# Side-chain replacements in a minibinder for gamma carboxymuconolactone decarboxylase

The target is a gamma carboxymuconolactone decarboxylase, or possibly one domain of it, from a Rhodospirillaceae bacterium. Its site spans several helices and adjoining loops, where hydrophobic side chains lie among charged ones.

Target sequence: MVYLDKNEQFKKGLAVRTAVLDSDRVNKGIADADNDPFMAAFQQAATEWGWGMVWARPGLDRKIKSMLSVCLLAALDKPIELEHHIDGALRNGCTPEEIREVLLHVSVYAGMPAGLSAARVAKKYFDENKNHMVATPKER

The binder has 74 residues, with two helices followed by a loop.

Starting design: MSPGFQAREAKTKILLPIRIRAALIILESDDEGEVAEAKRIRAEVNEELAELPVENAEELKELGIPVSDADLRR

Folding the sequences together gives this model.
């Protein structure tokens, strides 16, 4: 069953998305959405609008966009997406030290509980991936 | 995924854990020798990661998406 419209804007967005995030995890999420008409609409929008339109813009380096995404997801308390974007930030030139600085900034401007919750997500990810990358997709 | 992308992904999967481990040692360890070694490792790994080619560069260029060396190497 095909619930995703893999038009040119979708293909553009998917290329950007797999360049920024873990491509195996992205591709599994797309395959799952092809079998889930409810979630397919959200994956369509995210891939075309978020990735194909906004992330594809040249005005900020992907490293900077990754820091912005980590900051916002931490402040909004989105631990699944935060973990995905911490991994993506490392792939796009951020260091663990820089991620720590971003989360310290979150602690000041969005509140210490939000920053501490995000710091625990980051530390758990670092502890899990300090010897080898964990390849298992996260379930929702 | 192109052969060049697969080679870059394989190196990233090796280098990122090493960078993470070095960063944690630098941030957490009281052992000056251990910290000094971790800083040396971090410098080497950061240099190797900066030398990796831009991921998906060929596919992105074919789609008309701007690509710069800075976008994907840091």
């Amino acid at each position: 069953m095909v619930y995703l419209d893999k038009n040119e804007q979708f293909k553009k967005g998917l290329a950007v998305r797999t360049a920024v995030l873990d491509s195996d995890r992205v591709n599994k999420g797309i395959a799952d959405a092809d079998n889930d008409p409810f979630m397919a609409a959200f994956q369509q929008a995210a891939t075309e609008w978020g990735w194909g339109m906004v992330w594809a813009r040249p005005g900020l380096d992907r490293k900077i966009k990754s820091m912005l995404s980590v900051c916002l997801l931490a402040a909004l308390d989105k631990p699944i997406e935060l973990e995905h974007h911490i991994d993506g930030a490392l792939r796009n030139g951020c260091t663990p030290e820089e991620i720590r600085e971003v989360l310290l900034h979150v602690s000041v401007y969005a509140g210490m509980p939000a920053g501490l919750s995000a710091a625990r997500v980051a530390k758990k990810y670092f502890d899990e991936n300090k010897n080898h990358m964990v390849a298992t997709p996260k379930e929702r | 995924m192109s052969p060049g992308f697969q080679a870059r992904e394989a190196k990233t999967k090796i280098l990122l854990p090493i960078r993470i481990r070095a960063a944690l040692i630098i941030l957490e360890s009281d052992d000056e020798g251990e910290v000094a070694e971790a800083k040396r490792i971090r410098a080497e790994v950061n240099e190797e990661l900066a030398e990796l080619p831009v991921e998906n560069a060929e596919e992105l260029k074919e789609l008309g998406i701007p690509v710069s060396d800075a976008d994907l190497r840091r």

All structures and binding outcomes described here are predictions from modeled complexes, not measurements. Each step makes replacements in the running best, initially the starting design, and is compared with it. Target residues are labeled as such; all others belong to the binder.

## 1. E9→Y, K13→F and L16→W

In the first helix, E9 forms a salt bridge with target R91, K13 forms one with target D24, and L16 rests against target L90, R91 and M133. Making all three aromatic is predicted to weaken binding greatly. The variant has no reliable placement on the target. Lost charge pairing and added bulk are both plausible causes.

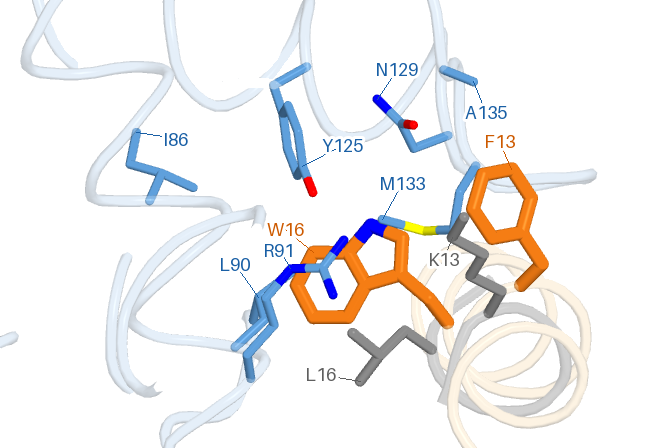
L16→W and K13→F, laid onto the earlier pose near target L90, R91 and M133, with old side chains gray, new ones orange and target residues blue. Dashes in these pictures mark polar contacts in a single prediction; the text goes by what most predictions agree on, which may be fewer bonds.

## 2. L16→E and I65→H

L16 lies against target L90, while I65, in the loop, touches target K12 and V16. The variant is a poorer predicted binder, and its position is uncertain. Both replacements bring polar groups to hydrophobic contacts, which may cost favorable burial.

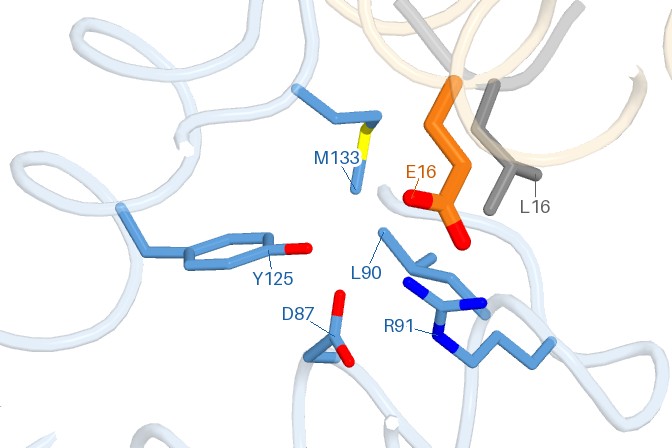
L16→E, laid onto the earlier pose near target D87, L90 and R91.

## 3. I20→V and L24→Q

A helical turn apart, I20 and L24 share target F126 and K130, and I20 also reaches target L90 and N129. The calculation strongly disfavors this pair and yields no dependable pose. Shortening one side chain and making the other polar probably leaves the patch around target F126 poorly covered.

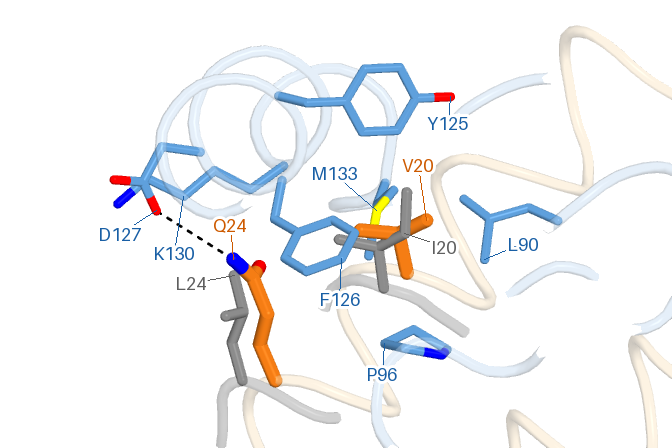
I20→V and L24→Q beside target L90, F126 and K130.

## 4. L27→V, A36→E and R42→E

L27 touches target R100. In the second helix, A36 has no lasting contact and R42 pairs with target E97. Predicted binding is much weaker, with no settled arrangement of the complex. The charge reversal is a reasonable suspect, since E42 would face another acid, although it is not tested alone.

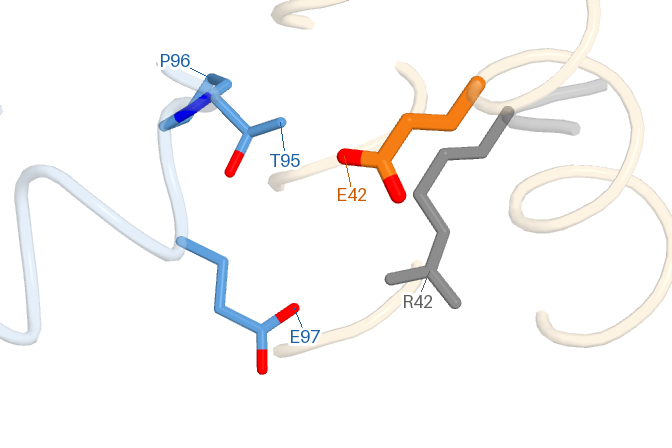
R42→E near target T95, P96 and E97.

## 5. R21→A, L27→V and I65→L

R21 leans on target K130, L27 on target R100, and I65 on target K12 and V16. These replacements give a far poorer predicted binder that cannot be placed with confidence. Reduced or reshaped packing may be responsible, but no single position can be blamed.

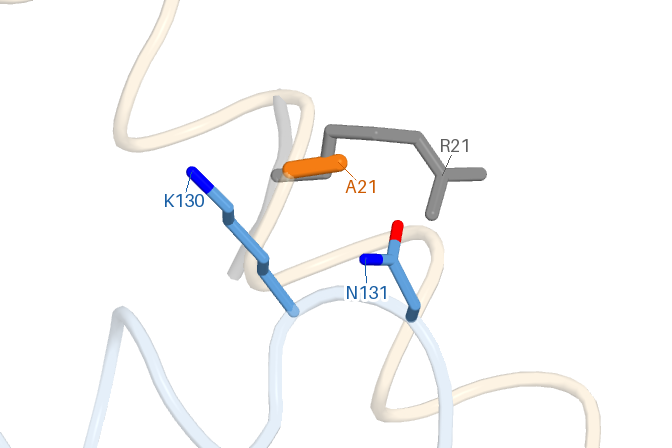
R21→A, laid onto the earlier pose near target K130 and N131.

## 6. L27→M and L63→M

L27 contacts only target R100, and L63, in the second helix, grazes target K11, K12 and A15. The two methionines are predicted to strengthen binding and enter the running best. M27 spreads across target P96, E97 and R100, and M63 settles on target A15, although R21 stops packing against target K130. Methionine's flexible reach may help at either position.

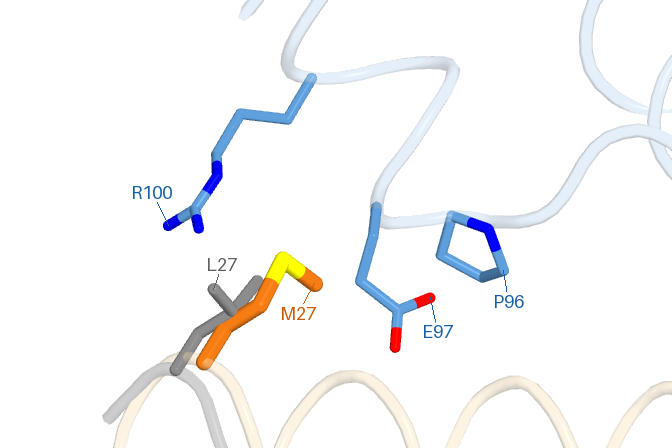
L27→M beside target P96, E97 and R100.

## 7. R8→A, L24→W and S68→D

R8 just brushes target R91, L24 lies on target K123, F126 and K130, and S68 in the loop has no persistent partner. This combination is heavily disfavored by the calculation, and no trustworthy pose emerges. Tryptophan may be too large for position 24, or the added negative charge may be unwelcome.

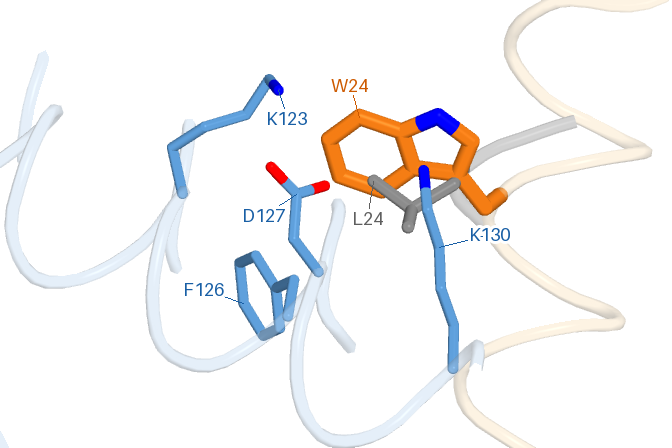
L24→W among target K123, F126, D127 and K130.

## 8. M27→V, P53→N and M63→L

M27 covers target P96, E97 and R100, M63 touches target A15, and P53 in the second helix makes no regular contact. The variant is a better predicted binder and becomes the running best.

The binder shifts, and V27 and L63 are only in marginal contact. N53, however, hydrogen-bonds to target R62 and the backbone of target N92. Unlike proline, asparagine offers a backbone NH and a polar side chain, which plausibly explains the gain, though it is not isolated. V27 evidently can be accommodated, so it is unlikely to account alone for steps 4 and 5.

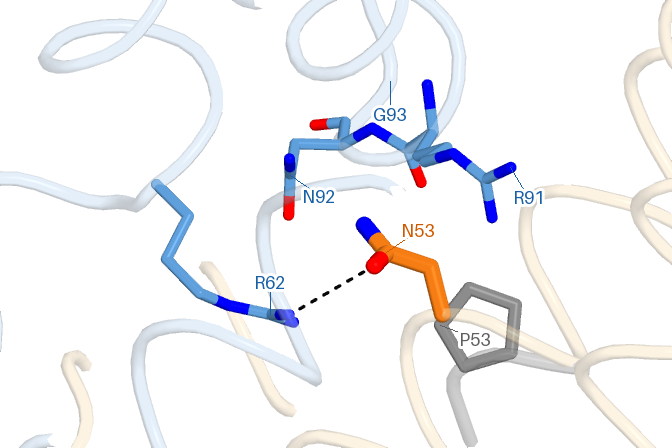
P53→N beside target R62, R91, N92 and G93.

## 9. R19→V, L24→V and E34→W

R19 donates hydrogen bonds to the backbone of target L90 and C94, L24 touches target K123 and K130, and E34 has no stable contact. The replacements are predicted to weaken binding. Neither V19 nor W34 engages the target, and V24 scarcely reaches target K130. Valine cannot reproduce arginine's hydrogen bonds, a likely cost alongside the thinner packing at 24.

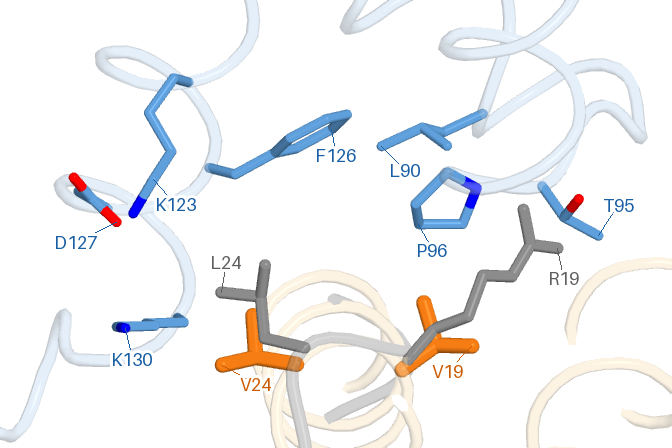
R19→V and L24→V near target L90, P96, K123 and K130.

## 10. I18→K and I20→A

I18 has no consistent partner, whereas I20 sits among target L90, F126, N129 and K130. The calculation disfavors this variant by a wide margin. K18 finds no partner, A20 only skims target P96, and the binder moves, drawing L16 off target L90. The simplest inference is that alanine leaves the space filled by isoleucine empty.

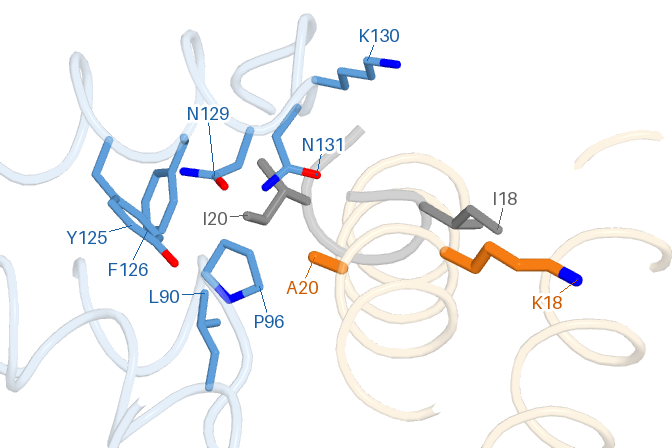
I18→K and I20→A near target L90, P96, F126 and K130.

## 11. L60→F and L63→Q

In the second helix, L60 rests on target A15 and A19, with L63 lightly touching target A15. The result is a much poorer predicted binder. F60 contacts target A19 and R62, and neither new residue holds target A15; M1 and F5 also lose contacts. This alanine-rich surface may suit leucine better than a rigid ring or an amide.

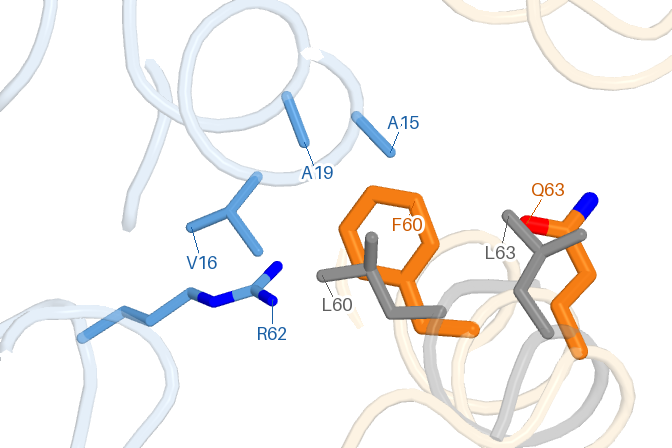
L60→F and L63→Q beside target A15, V16, A19 and R62.

## 12. R21→Y and E34→A

R21 lies against target K130, and E34 makes no sustained contact. Together the replacements are predicted to weaken binding sharply. Y21 keeps target K130 and adds target V134, while A34 remains unengaged. Farther away, M1 and F5 lose packing and E9 approaches the like-charged target D24. The local contacts do not explain so large a decline.

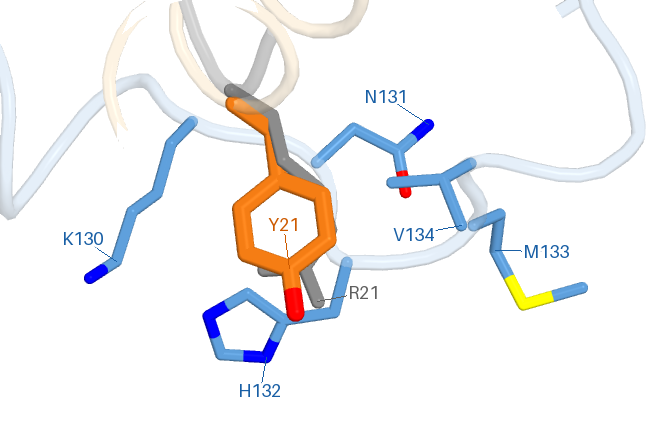
R21→Y near target K130, M133 and V134.

## 13. I18→E and N53→W

I18 is not engaged, while N53 hydrogen-bonds to target R62 and N92. The variant is disfavored by the calculation. E18 makes no steady contact. W53 retains the backbone bond to target R62 and lies on target N92 and G93, but the side-chain bonds disappear, as does the bond from R19 to target L90. Packing here seems a poor substitute for hydrogen bonding.

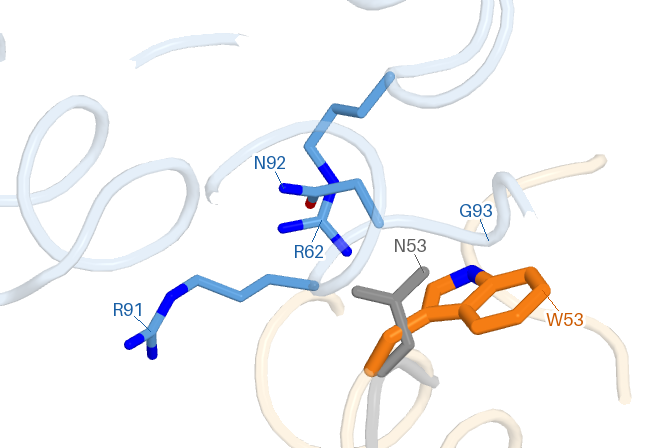
N53→W beside target R62, N92 and G93.

## 14. E9→Y, I18→S and I20→M

E9 pairs with target R91 close to the acidic target D22, I18 has no regular partner, and I20 fills the space by target L90 and F126. Predicted binding falls steeply, and the pose is unresolved. As in step 1, Y9 removes a salt bridge; methionine may also fit less well than branched isoleucine.

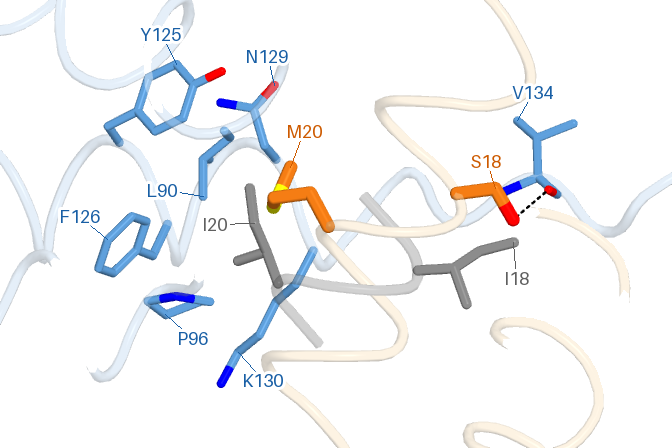
I18→S and I20→M near target L90, Y125, F126 and N129.

## 15. L16→M and P66→Q

L16 contacts target L90 and R91, and P66 in the loop contacts target P58. Predicted binding is essentially unchanged, so the running best stays as it is. M16 and Q66 keep the same partners. Position 16 appears to accept another hydrophobic side chain of similar size.

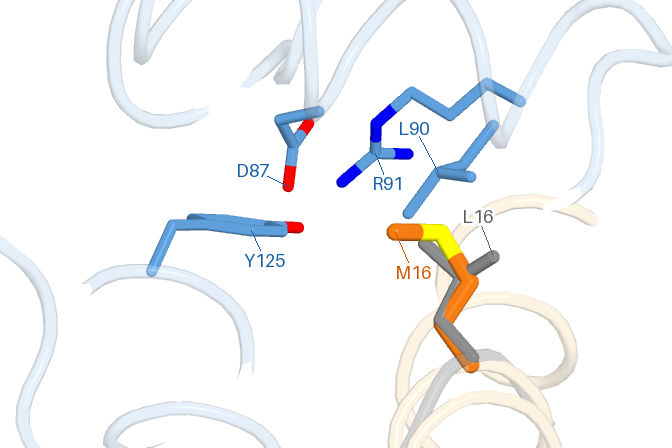
L16→M beside target D87, L90, R91 and Y125.

## 16. G4→P and F5→E

At the start of the first helix, G4 makes no lasting contact and F5 covers target T18, A19 and S23. The calculation favors the pair, which joins the running best. Neither new residue holds on to the target, but M1 moves onto target S23 and E9 hydrogen-bonds to that serine's backbone. Proline and glutamate both suit a helix's beginning, so the benefit may be indirect.

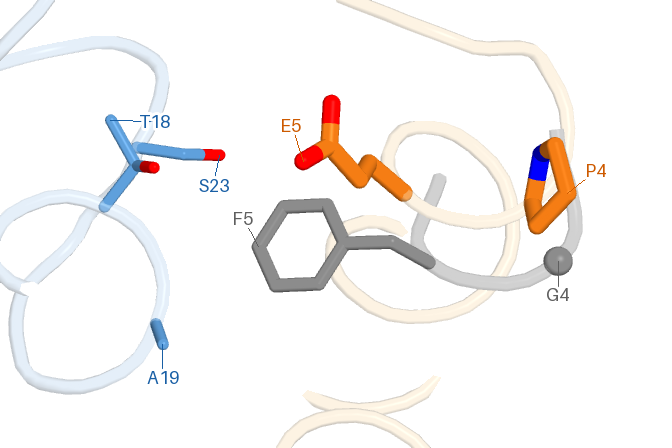
G4→P and F5→E near target T18, A19 and S23.

## 17. L24→F, A36→E and S68→N

L24 now touches only target K130, A36 has no partner, and S68 lies against target D61. These replacements are predicted to strengthen binding and are carried forward.

F24 spans target P96, F126 and K130, while N68 hydrogen-bonds to the backbone of target P58 and touches target L60 and D61. E36 remains unengaged. R19 gains a bond to the backbone of target G93, and R42 loses its salt bridge. Phenylalanine may fill a space that valine underfills and tryptophan crowds, but N68 could equally contribute.

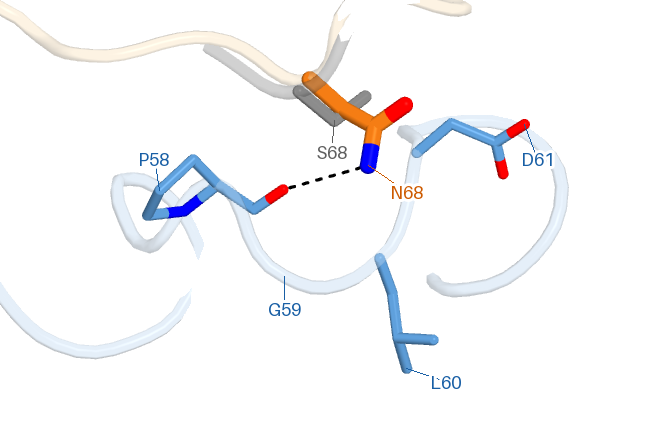
S68→N beside target P58, G59, L60 and D61.

## 18. E37→L and L63→R

In the second helix, E37 has no stable contact and L63 grazes target A15. The variant is a far poorer predicted binder and is not kept. L37 gains no partner, R63 only brushes target K11 and A15, and L49 and I65 lose contacts with target R91 and A56, respectively. Repulsion between R63 and target K11 is possible, but these small changes leave the size of the loss unexplained.

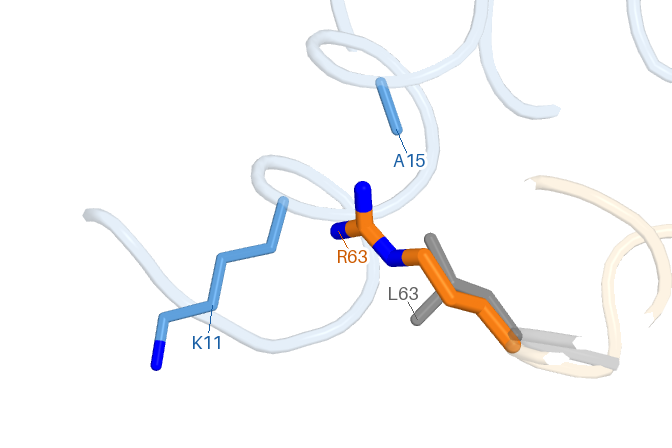
L63→R near target K11 and A15.

## The resulting design

The best design is that of step 17, carrying G4→P, F5→E, L24→F, L27→V, A36→E, P53→N and S68→N. It is a much better predicted binder than the starting design, and its interface is modeled with confidence.

Final design: MSPPEQAREAKTKILLPIRIRAAFIIVESDDEGEVEEAKRIRAEVNEELAELNVENAEELKELGIPVNDADLRR

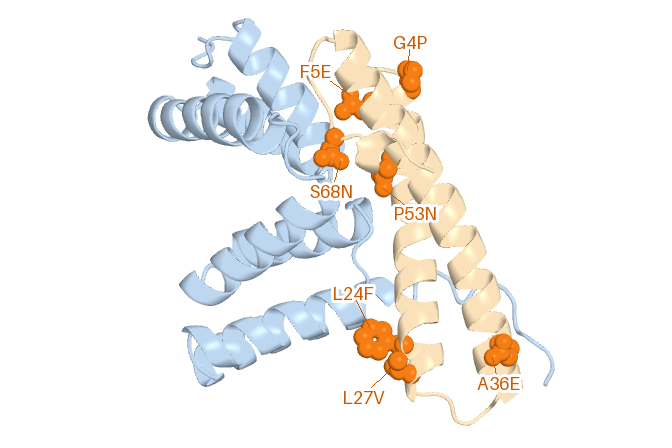
The whole final complex, with the target pale blue, the binder pale orange and side chains that differ from the start as orange spheres.

## What the predictions favor on this target

Because every step combines replacements, preferences at single positions remain inferences. The predictions favor a hydrophobic stripe on the first helix, facing target L90, P96 and F126: leucine or methionine at 16, isoleucine at 20 and phenylalanine at 24. L60 and I65 cover another patch around target A15, V16 and A19.

Polar groups appear to hold these surfaces in register. The favored designs keep E9 opposite target R91, K13 opposite target D24, and R19 against the backbone of target L90, G93 and C94. Asparagine suits position 53, near target R62, and position 68, near the backbone of target P58. Position 27 accepts different aliphatic side chains, and neither F5 nor the R42 salt bridge seems essential.

The calculations argue against changing I20, removing R19's hydrogen bonds, introducing polar residues at 16, 24, 63 or 65, and placing an acid opposite target E97. Bulk alone is no guide: variants with tryptophan at 16, 24 or 53, or phenylalanine at 60, are all poorer predicted binders. The predictions favor side chains sized to each hydrophobic patch, flanked by hydrogen bonds to the target's backbone.